Biochemist: The target is a dUTPase-like domain-containing protein from the spider mite Tetranychus urticae, possibly just one domain of it, and the binder is a nanobody.

Target: MSFIYCKCSSTPSIIAQAKDKLGYIIYSTADVKLSPNQSAIIKTGIRLKPPQSTFVQCSASPNLLNRSVFVIAPVIKNTFDDEFIIILHNFNNSVVAINAYDELALITLCRAEVSTWTHLPILENFAD

Starting nanobody: QVQLVESGGGLVQAGGSLRLSCAASGSDFSTLELGWYRQAPGKQRELVAAINSGSRTLYADSVKGRFTLSRDNAKNTVYLQMNSLKPEDTAVYYCNVHSEDDYWGQGTQVTVSS

Here is the predicted structure of the unmutated complex.
């Protein structure tokens, strides 16, 4: 199972498959400095199209998390048709410098079950 | 606008070494971000290594410690030194500007036999 990506800008982010093949790593292509509590928007210049019944999840690299820099990105579904963006936020008390070619995030293809949810009144027991 | 020519591929025994070259012509080479990519039969093309205009390098996890990428701006050339080659490294190797997706040359074949 795989997902399709394509470039949608002249300066796309670098991506490469992780060694364990459990996703793709997104790398910074520029130096970024984040002041305490500063956010930055990273426009990746790529679009992603996961297969039906799957979604793409973006998780911060361990290096950024160890420096209290968090990555926030939308869940990407098969119906998503826009540029993939990620938001970096510095929760550290000092400036954090992110250098070109630093790992930013891992994007992972995940399965989702198609589901319908049944409402039960709060006073009823769940059935097996 | 920039033309890239790969060379240096060949047949080598496992554990051996090869050095790939990527010669550029045209635009201002010193400002380019360049990468080596590879494609094995039946697989998608994957990044192997990248180098920016300041000579900072990035390596795919599968080649870290074994491959070294360098650039010579005077000769408009990047070099990929490949050591400790494994059969899994068998592929056609391509050089390209990072931002370009549509221009892939013939590449250079690297075959690693056991």
């Amino acid at each position: 199972m795989s997902f399709i990506y394509c470039k949608c800008s002249s300066t796309p982010s670098i991506i490469a498959q992780a060694k364990d093949k459990l996703g793709y790593i997104i790398y910074s292509t520029a130096d970024v400095k984040l002041s305490p509590n500063q956010s930055a928007i990273i426009k990746t210049g790529i679009r992603l199209k996961p297969p039906q019944s799957t979604f793409v999840q973006c998780s911060a690299s361990p290096n950024l998390l160890n420096r209290s820099v968090f990555v926030i990105a939308p869940v990407i579904k098969n119906t998503f048709d826009d540029e993939f963006i990620i938001i970096l936020h510095n929760f550290n008390n000092s400036v954090v410098a992110i250098n070109a070619y630093d790992e930013l995030a891992l994007i992972t293809l995940c399965r989702a079950e198609v589901s319908t949810w049944t409402h039960l009144p709060i006073l009823e027991n769940f059935a097996d | 606008q920039v033309q890239l020519v790969e060379s240096g591929g060949g047949l080598v025994q496992a554990g051996g070494s090869l050095r790939l070259s990527c010669a550029a012509s045209g635009s201002d080479f010193s400002t380019l971000e360049l990468g080596w990519y590879r494609q094995a039969p039946g697989k998608q093309r994957e990044l192997v290594a990248a180098i920016n205009s300041g000579s900072r390098t990035l390596y795919a996890d599968s080649v870290k410690g074994r491959f070294t990428l360098s650039r010579d701006n005077a000769k408009n050339t990047v070099y990929l030194q490949m050591n400790s080659l494994k059969p899994e490294d068998t592929a056609v190797y391509y050089c390209n500007v990072h931002s370009e997706d549509d221009y892939w040359g013939q590449g250079t074949q690297v075959t690693v036999s056991s």

Where is the site?

Structural biologist: It spans the target's strands and loops, taking in Lys7 through Pro12, Ile14, Ala16, Lys19, Tyr27, Asp31 and Asn99 through Tyr101. Numbering is sequential along each chain, with no antibody scheme. Nothing here has been made or measured; structures and outcomes alike are computed. Each candidate is compared with the parent, the best design so far.

Biochemist: What does Ser99→Thr do in the nanobody's CDR3?

Structural biologist: It gives a predicted gain and becomes the parent. Like serine, threonine only grazes target Lys7, Ser10 and Pro12. The benefit may be indirect, since binder Asp102 gains a salt bridge to Lys7.

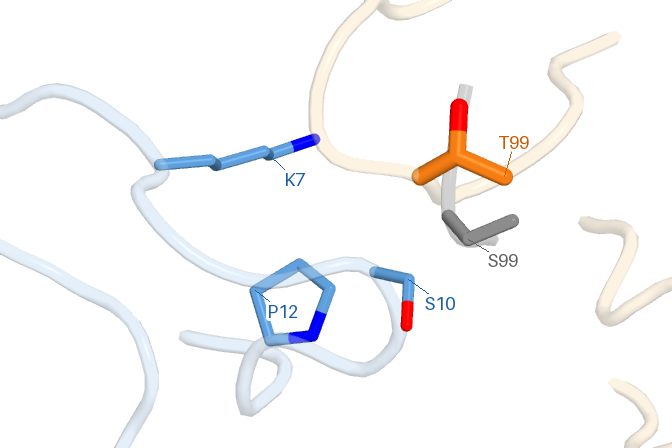
Ser99→Thr near target Lys7, Ser10 and Pro12, with the old side chain gray, the new one orange and target residues blue. These views use one predicted model apiece and draw its polar contacts as dashes; the description keeps to bonds found in a majority of the models.

Biochemist: How about Glu33→Met, Arg56→Tyr and Asp102→Thr?

Structural biologist: Predicted affinity is far lower, with no reliable pose. In the parent, CDR1's Glu33 hydrogen-bonds to target Tyr101, CDR2's Arg56 forms a salt bridge with target Asp102, and the binder's own Asp102 pairs with Lys7. All three charges disappear together, so none can be singled out.

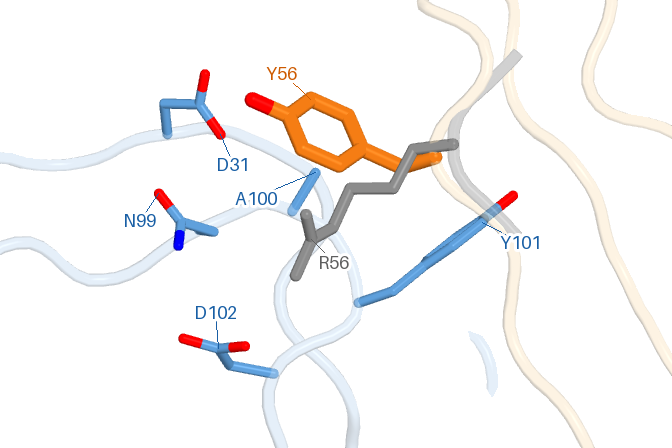
Arg56→Tyr overlaid on the parent's pose, near target Tyr101 and Asp102.

Biochemist: And Ala50→Val, Ile51→Val and Leu58→Tyr in CDR2?

Structural biologist: They bring a large predicted loss, and placement becomes uncertain. Binder Ala50 and Ile51 only brush target Tyr101, while Leu58 rests against Ile14, Tyr27 and Tyr101. Crowding is possible, but the contacts don't identify a cause.

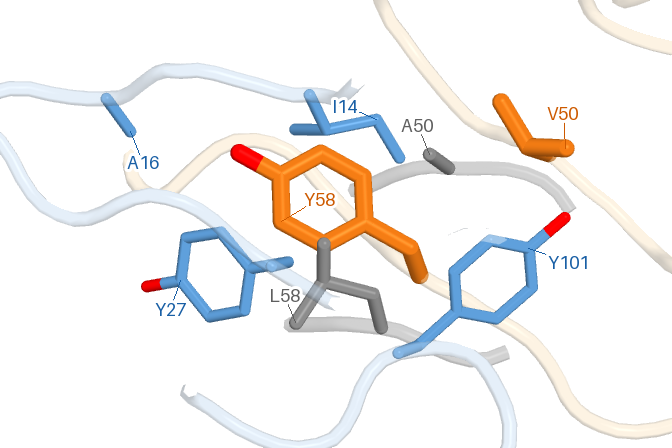
Leu58→Tyr and Ala50→Val beside target Ile14, Tyr27 and Tyr101.

Biochemist: What about Thr99→Pro?

Structural biologist: That is expected to reduce affinity sharply, leaving no dependable pose. Binder Thr99 makes little contact, so proline may instead distort the CDR3 backbone facing target Lys7.

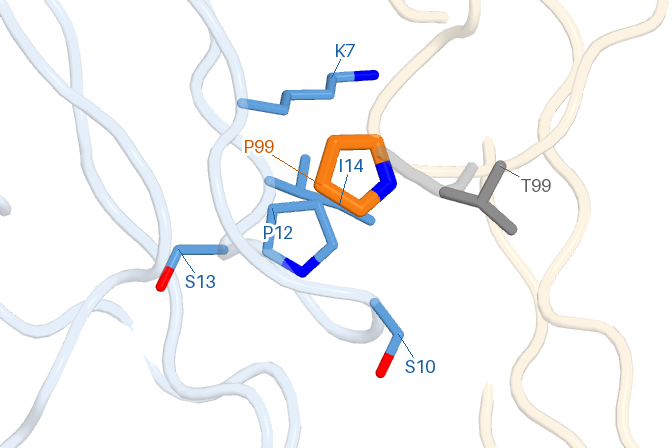
Thr99→Pro overlaid on the parent's pose, near target Lys7 and Pro12.

Biochemist: Suppose we take Ala50→Ser, Ile51→Trp and Asp102→Asn?

Structural biologist: Binding is predicted to weaken greatly, with no convincing complex. Asparagine cannot keep binder Asp102's salt bridge to target Lys7, and tryptophan adds bulk to CDR2. Either could matter.

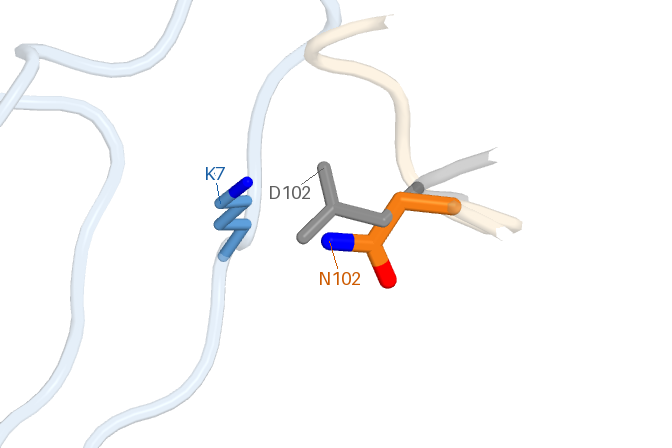
Asp102→Asn overlaid on the parent's pose, beside target Lys7.

Biochemist: How do Arg56→Leu, His98→Trp and Thr99→Met fare?

Structural biologist: The predicted loss is large and the pose unresolved. Binder His98 hydrogen-bonds to target Lys7 and the backbone of Pro12 and Ser13, which bulkier tryptophan may not manage. Arg56's salt bridge is forfeited too.

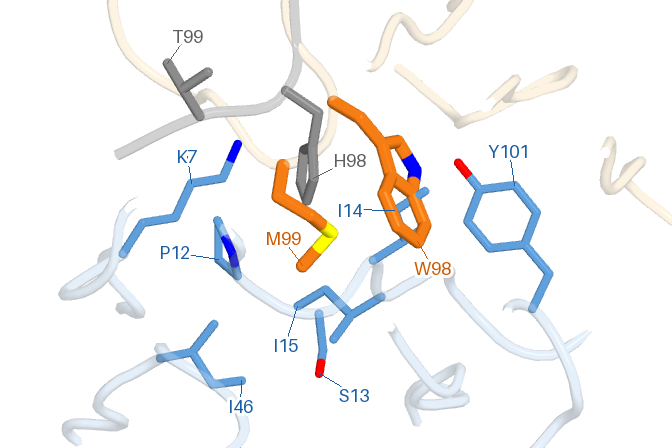
His98→Trp and Thr99→Met overlaid on the parent's pose, near target Lys7, Pro12 and Ile14.

Biochemist: And Glu33→Ile alone?

Structural biologist: Predicted affinity falls steeply, and no trustworthy pose remains. Isoleucine's side chain cannot replace glutamate's hydrogen bond to target Tyr101, suggesting that this ring needs a polar partner.

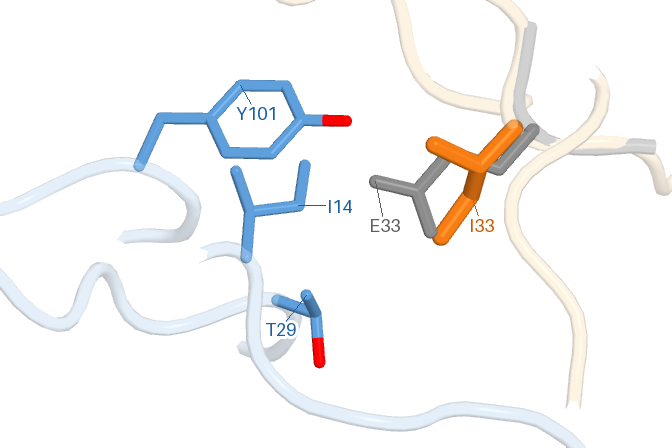
Glu33→Ile near target Ile14 and Tyr101.

Biochemist: What happens with Asn52→Val in CDR2?

Structural biologist: It is predicted to weaken binding severely, with no settled placement. Binder Asn52 lies against target Tyr101 and hydrogen-bonds to it through the backbone. Branched, nonpolar valine may upset that geometry.

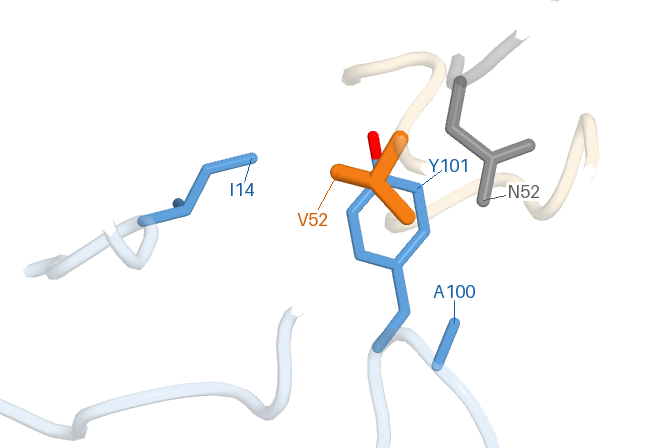
Asn52→Val overlaid on the parent's pose, near target Ala100 and Tyr101.

Biochemist: What of Glu33→Gln, Ala50→Asp and Leu58→Tyr?

Structural biologist: These are expected to enhance affinity, and all carry forward. Binder Asp50 takes over hydrogen bonding to target Tyr101 and contacts Ile14, while Gln33 turns to Thr11 and Pro12's backbone. Tyr58 keeps leucine's partners, and binder Arg56 switches its salt bridge to target Asp31. The acid has effectively moved, though no edit earns sole credit.

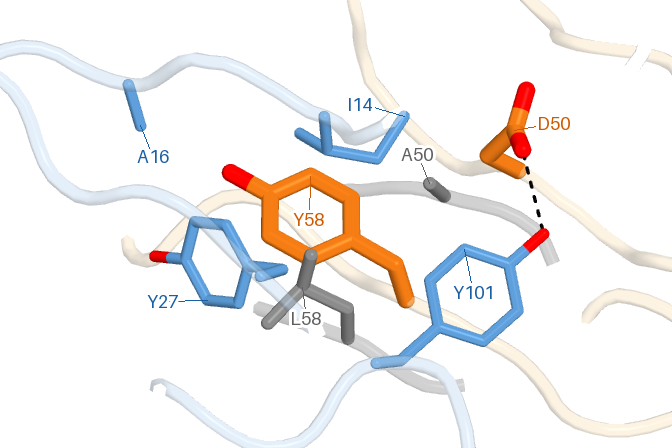
Leu58→Tyr and Ala50→Asp beside target Ile14, Tyr27 and Tyr101.

Biochemist: Then Asp50→Glu, Arg56→Gly and Thr57→Lys?

Structural biologist: Predicted affinity is much lower, without a credible pose. Glycine removes binder Arg56's salt bridge to target Asp31 and its hydrogen bond to Asn99. Glutamate may also overreach Tyr101, which binder Thr57 scarcely contacts.

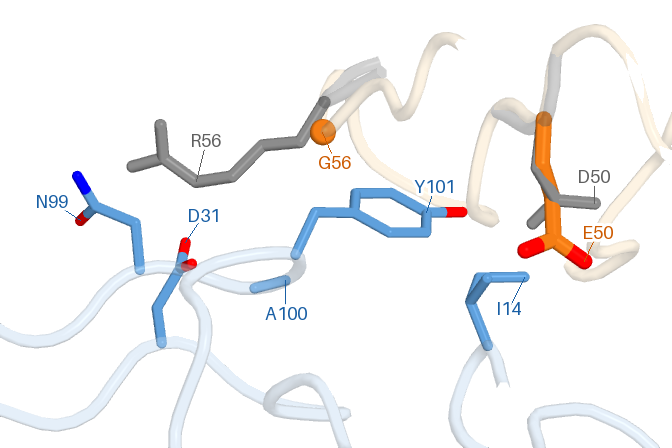
Arg56→Gly and Asp50→Glu overlaid on the parent's pose, near target Asp31 and Tyr101.

Biochemist: Does Asp28→Gly in CDR1 matter?

Structural biologist: Predicted affinity is essentially unchanged, so the parent stays. Neither residue makes lasting contact with the target.

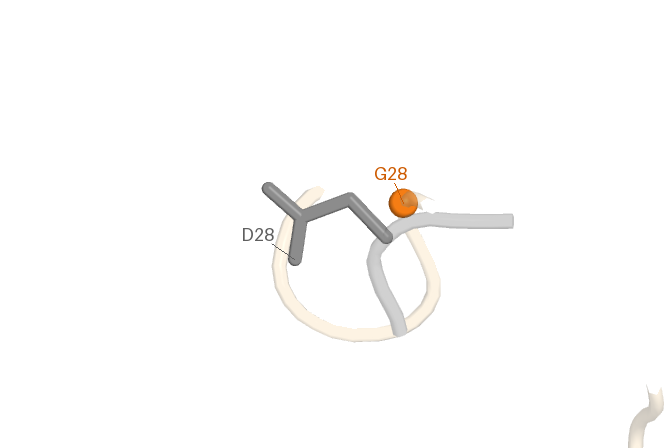
Asp28→Gly, with no target residue close enough to draw.

Biochemist: How about Asp50→Ile, Thr57→Ile and Tyr58→Ile?

Structural biologist: A large predicted loss follows, with no clear pose. Although target Ile14, Tyr27 and Tyr101 offer nonpolar surface, these isoleucines sacrifice binder Asp50's hydrogen bond and Tyr58's ring. Hydrophobicity alone seems insufficient.

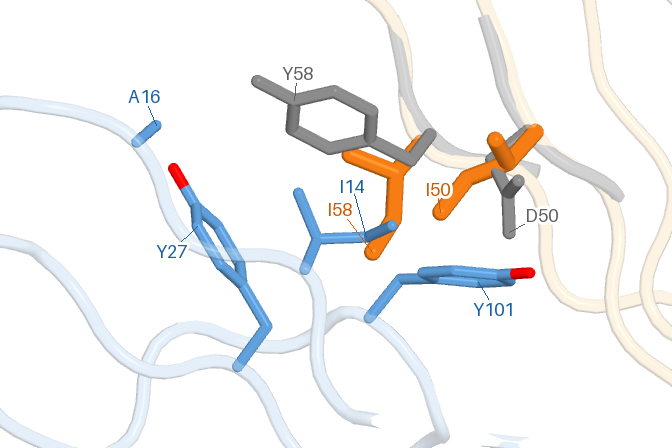
Tyr58→Ile and Asp50→Ile overlaid on the parent's pose, near target Ile14, Tyr27 and Tyr101.

Biochemist: And Gly54→Asn in CDR2?

Structural biologist: Binding is predicted to stay about level, and the edit isn't kept. Glycine has no steady contact, and asparagine merely skims target Asp31.

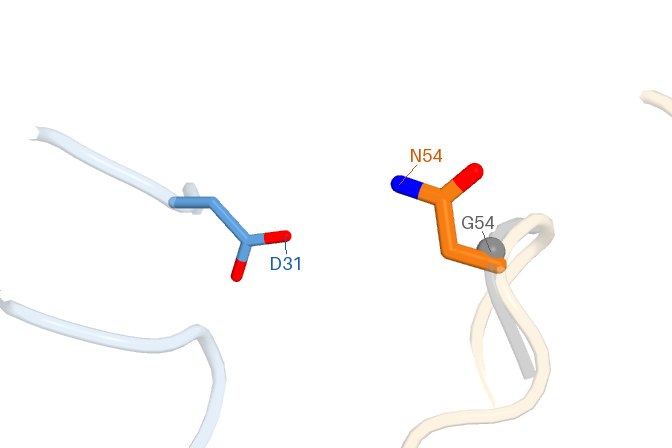
Gly54→Asn near target Asp31.

Biochemist: What does Arg56→Trp do?

Structural biologist: It is expected to reduce affinity drastically, leaving the pose in doubt. Arginine lies along target Asn99, Ala100 and Tyr101 and pairs with Asp31. Tryptophan offers surface but no charge, so this lone edit suggests that arginine's charge and flexible reach matter.

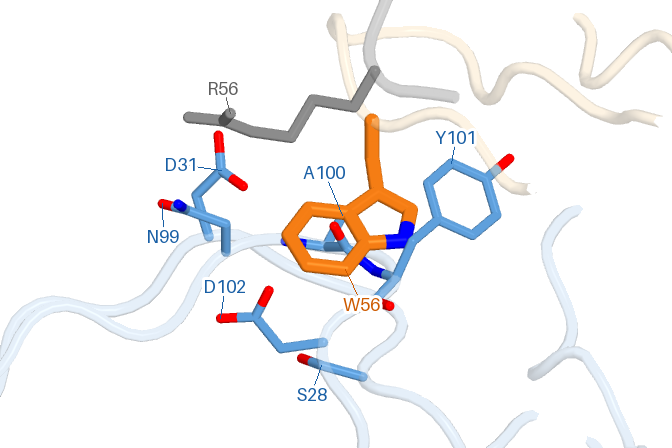
Arg56→Trp overlaid on the parent's pose, near target Asp31, Asn99 and Tyr101.

Biochemist: And Asp50→Glu, Arg56→Gly and Tyr58→Leu?

Structural biologist: Again the predicted loss is large, with no reliable placement. Three side chains around target Tyr101 change at once. Losing binder Arg56 is a plausible cause, but isn't isolated here.

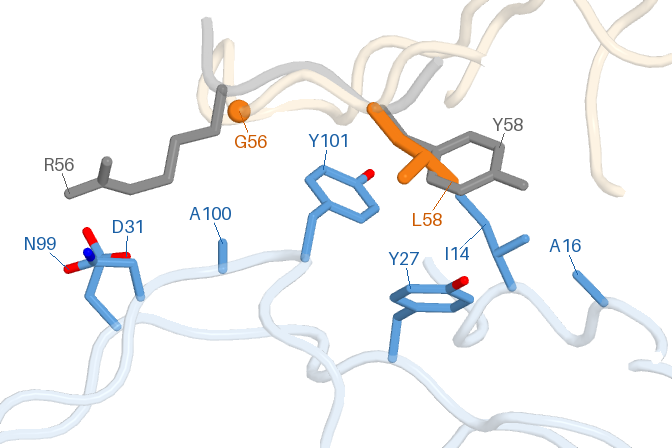
Tyr58→Leu and Arg56→Gly near target Tyr27, Asp31 and Tyr101.

Biochemist: What about Leu32→Tyr, Gly54→Asn and Thr99→Ser?

Structural biologist: Together they are predicted to strengthen binding, making this the parent. Binder Tyr32, like leucine, has no steady contact, and Asn54 and the restored Ser99 touch only lightly. Elsewhere, binder Ile51 gains a backbone hydrogen bond to target Tyr101, and Glu100 meets target Cys8. The loops may settle differently, but the edited residues' contacts don't explain the result.

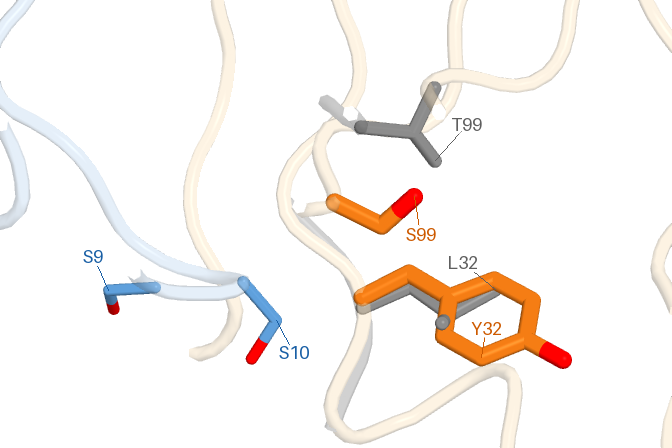
Thr99→Ser and Leu32→Tyr near target Ser9 and Ser10.

Biochemist: How do Gln33→Arg, Asp50→Ala and Tyr58→Leu compare?

Structural biologist: Predicted affinity is far lower. Binder Arg33 and Leu58 keep their predecessors' partners, but Ala50 loses contact with target Ile14 and the hydrogen bond to Tyr101. Binder Ile51 and Asn52 also lose their backbone bonds to Tyr101. With no acid at 33 or 50, that tyrosine may be poorly anchored.

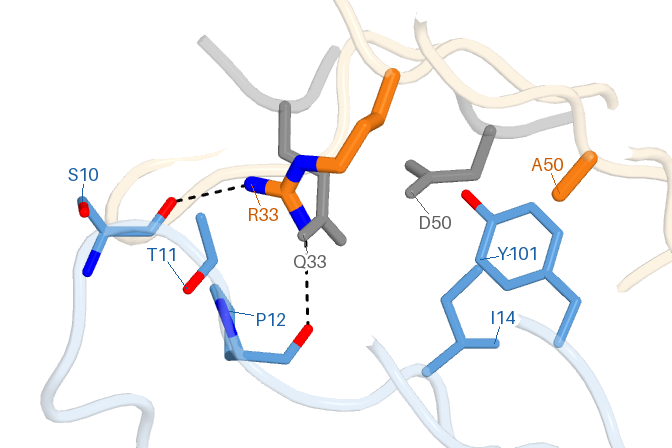
Gln33→Arg and Asp50→Ala near target Pro12, Ile14 and Tyr101.

Biochemist: And Leu34→Met, Asn52→Ser and Tyr58→Leu?

Structural biologist: They give a predicted loss. Binder position 34 stays off the interface, Ser52 retains the backbone bond to target Tyr101, and Leu58 keeps tyrosine's partners. Framework Leu47 loses contact with target Ile14, hinting at looser packing, but the cause is unclear.

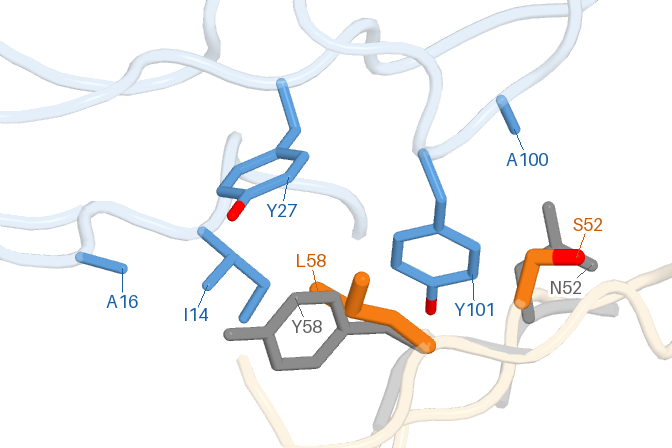
Tyr58→Leu and Asn52→Ser near target Ile14, Tyr27 and Tyr101.

Biochemist: Which design comes out best overall?

Structural biologist: The one carrying Leu32→Tyr, Glu33→Gln, Ala50→Asp, Gly54→Asn and Leu58→Tyr. Its predicted affinity is far higher than the starting design's, and its interface is modelled with confidence.

Final nanobody: QVQLVESGGGLVQAGGSLRLSCAASGSDFSTYQLGWYRQAPGKQRELVADINSNSRTYYADSVKGRFTLSRDNAKNTVYLQMNSLKPEDTAVYYCNVHSEDDYWGQGTQVTVSS

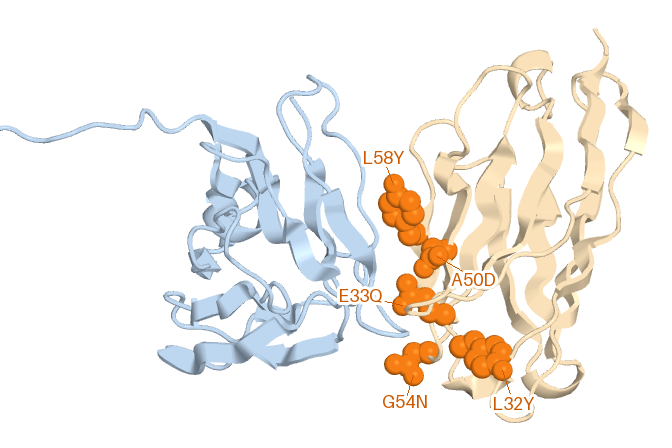
The final complex, target pale blue and binder pale orange, with side chains that differ from the start as orange spheres.

Biochemist: So what does this target want?

Structural biologist: The predictions favor surrounding target Tyr101 with a short acid at binder position 50, backbone hydrogen bonds from Ile51 and Asn52, and tyrosine at 58, which also covers target Tyr27 and joins binder Leu47 against Ile14. They favor arginine at 56 for target Asp31 and Asn99, and polar glutamine at 33 for Thr11 and Pro12. Target Lys7 suits histidine at binder 98 and an acid at 102, and Lys19 pairs with framework Asp61. Binder 99 is best kept serine or threonine. The changes to avoid are proline there, branched nonpolar residues at 33 or 52, replacing Arg56, and leaving target Tyr101 without an acidic partner.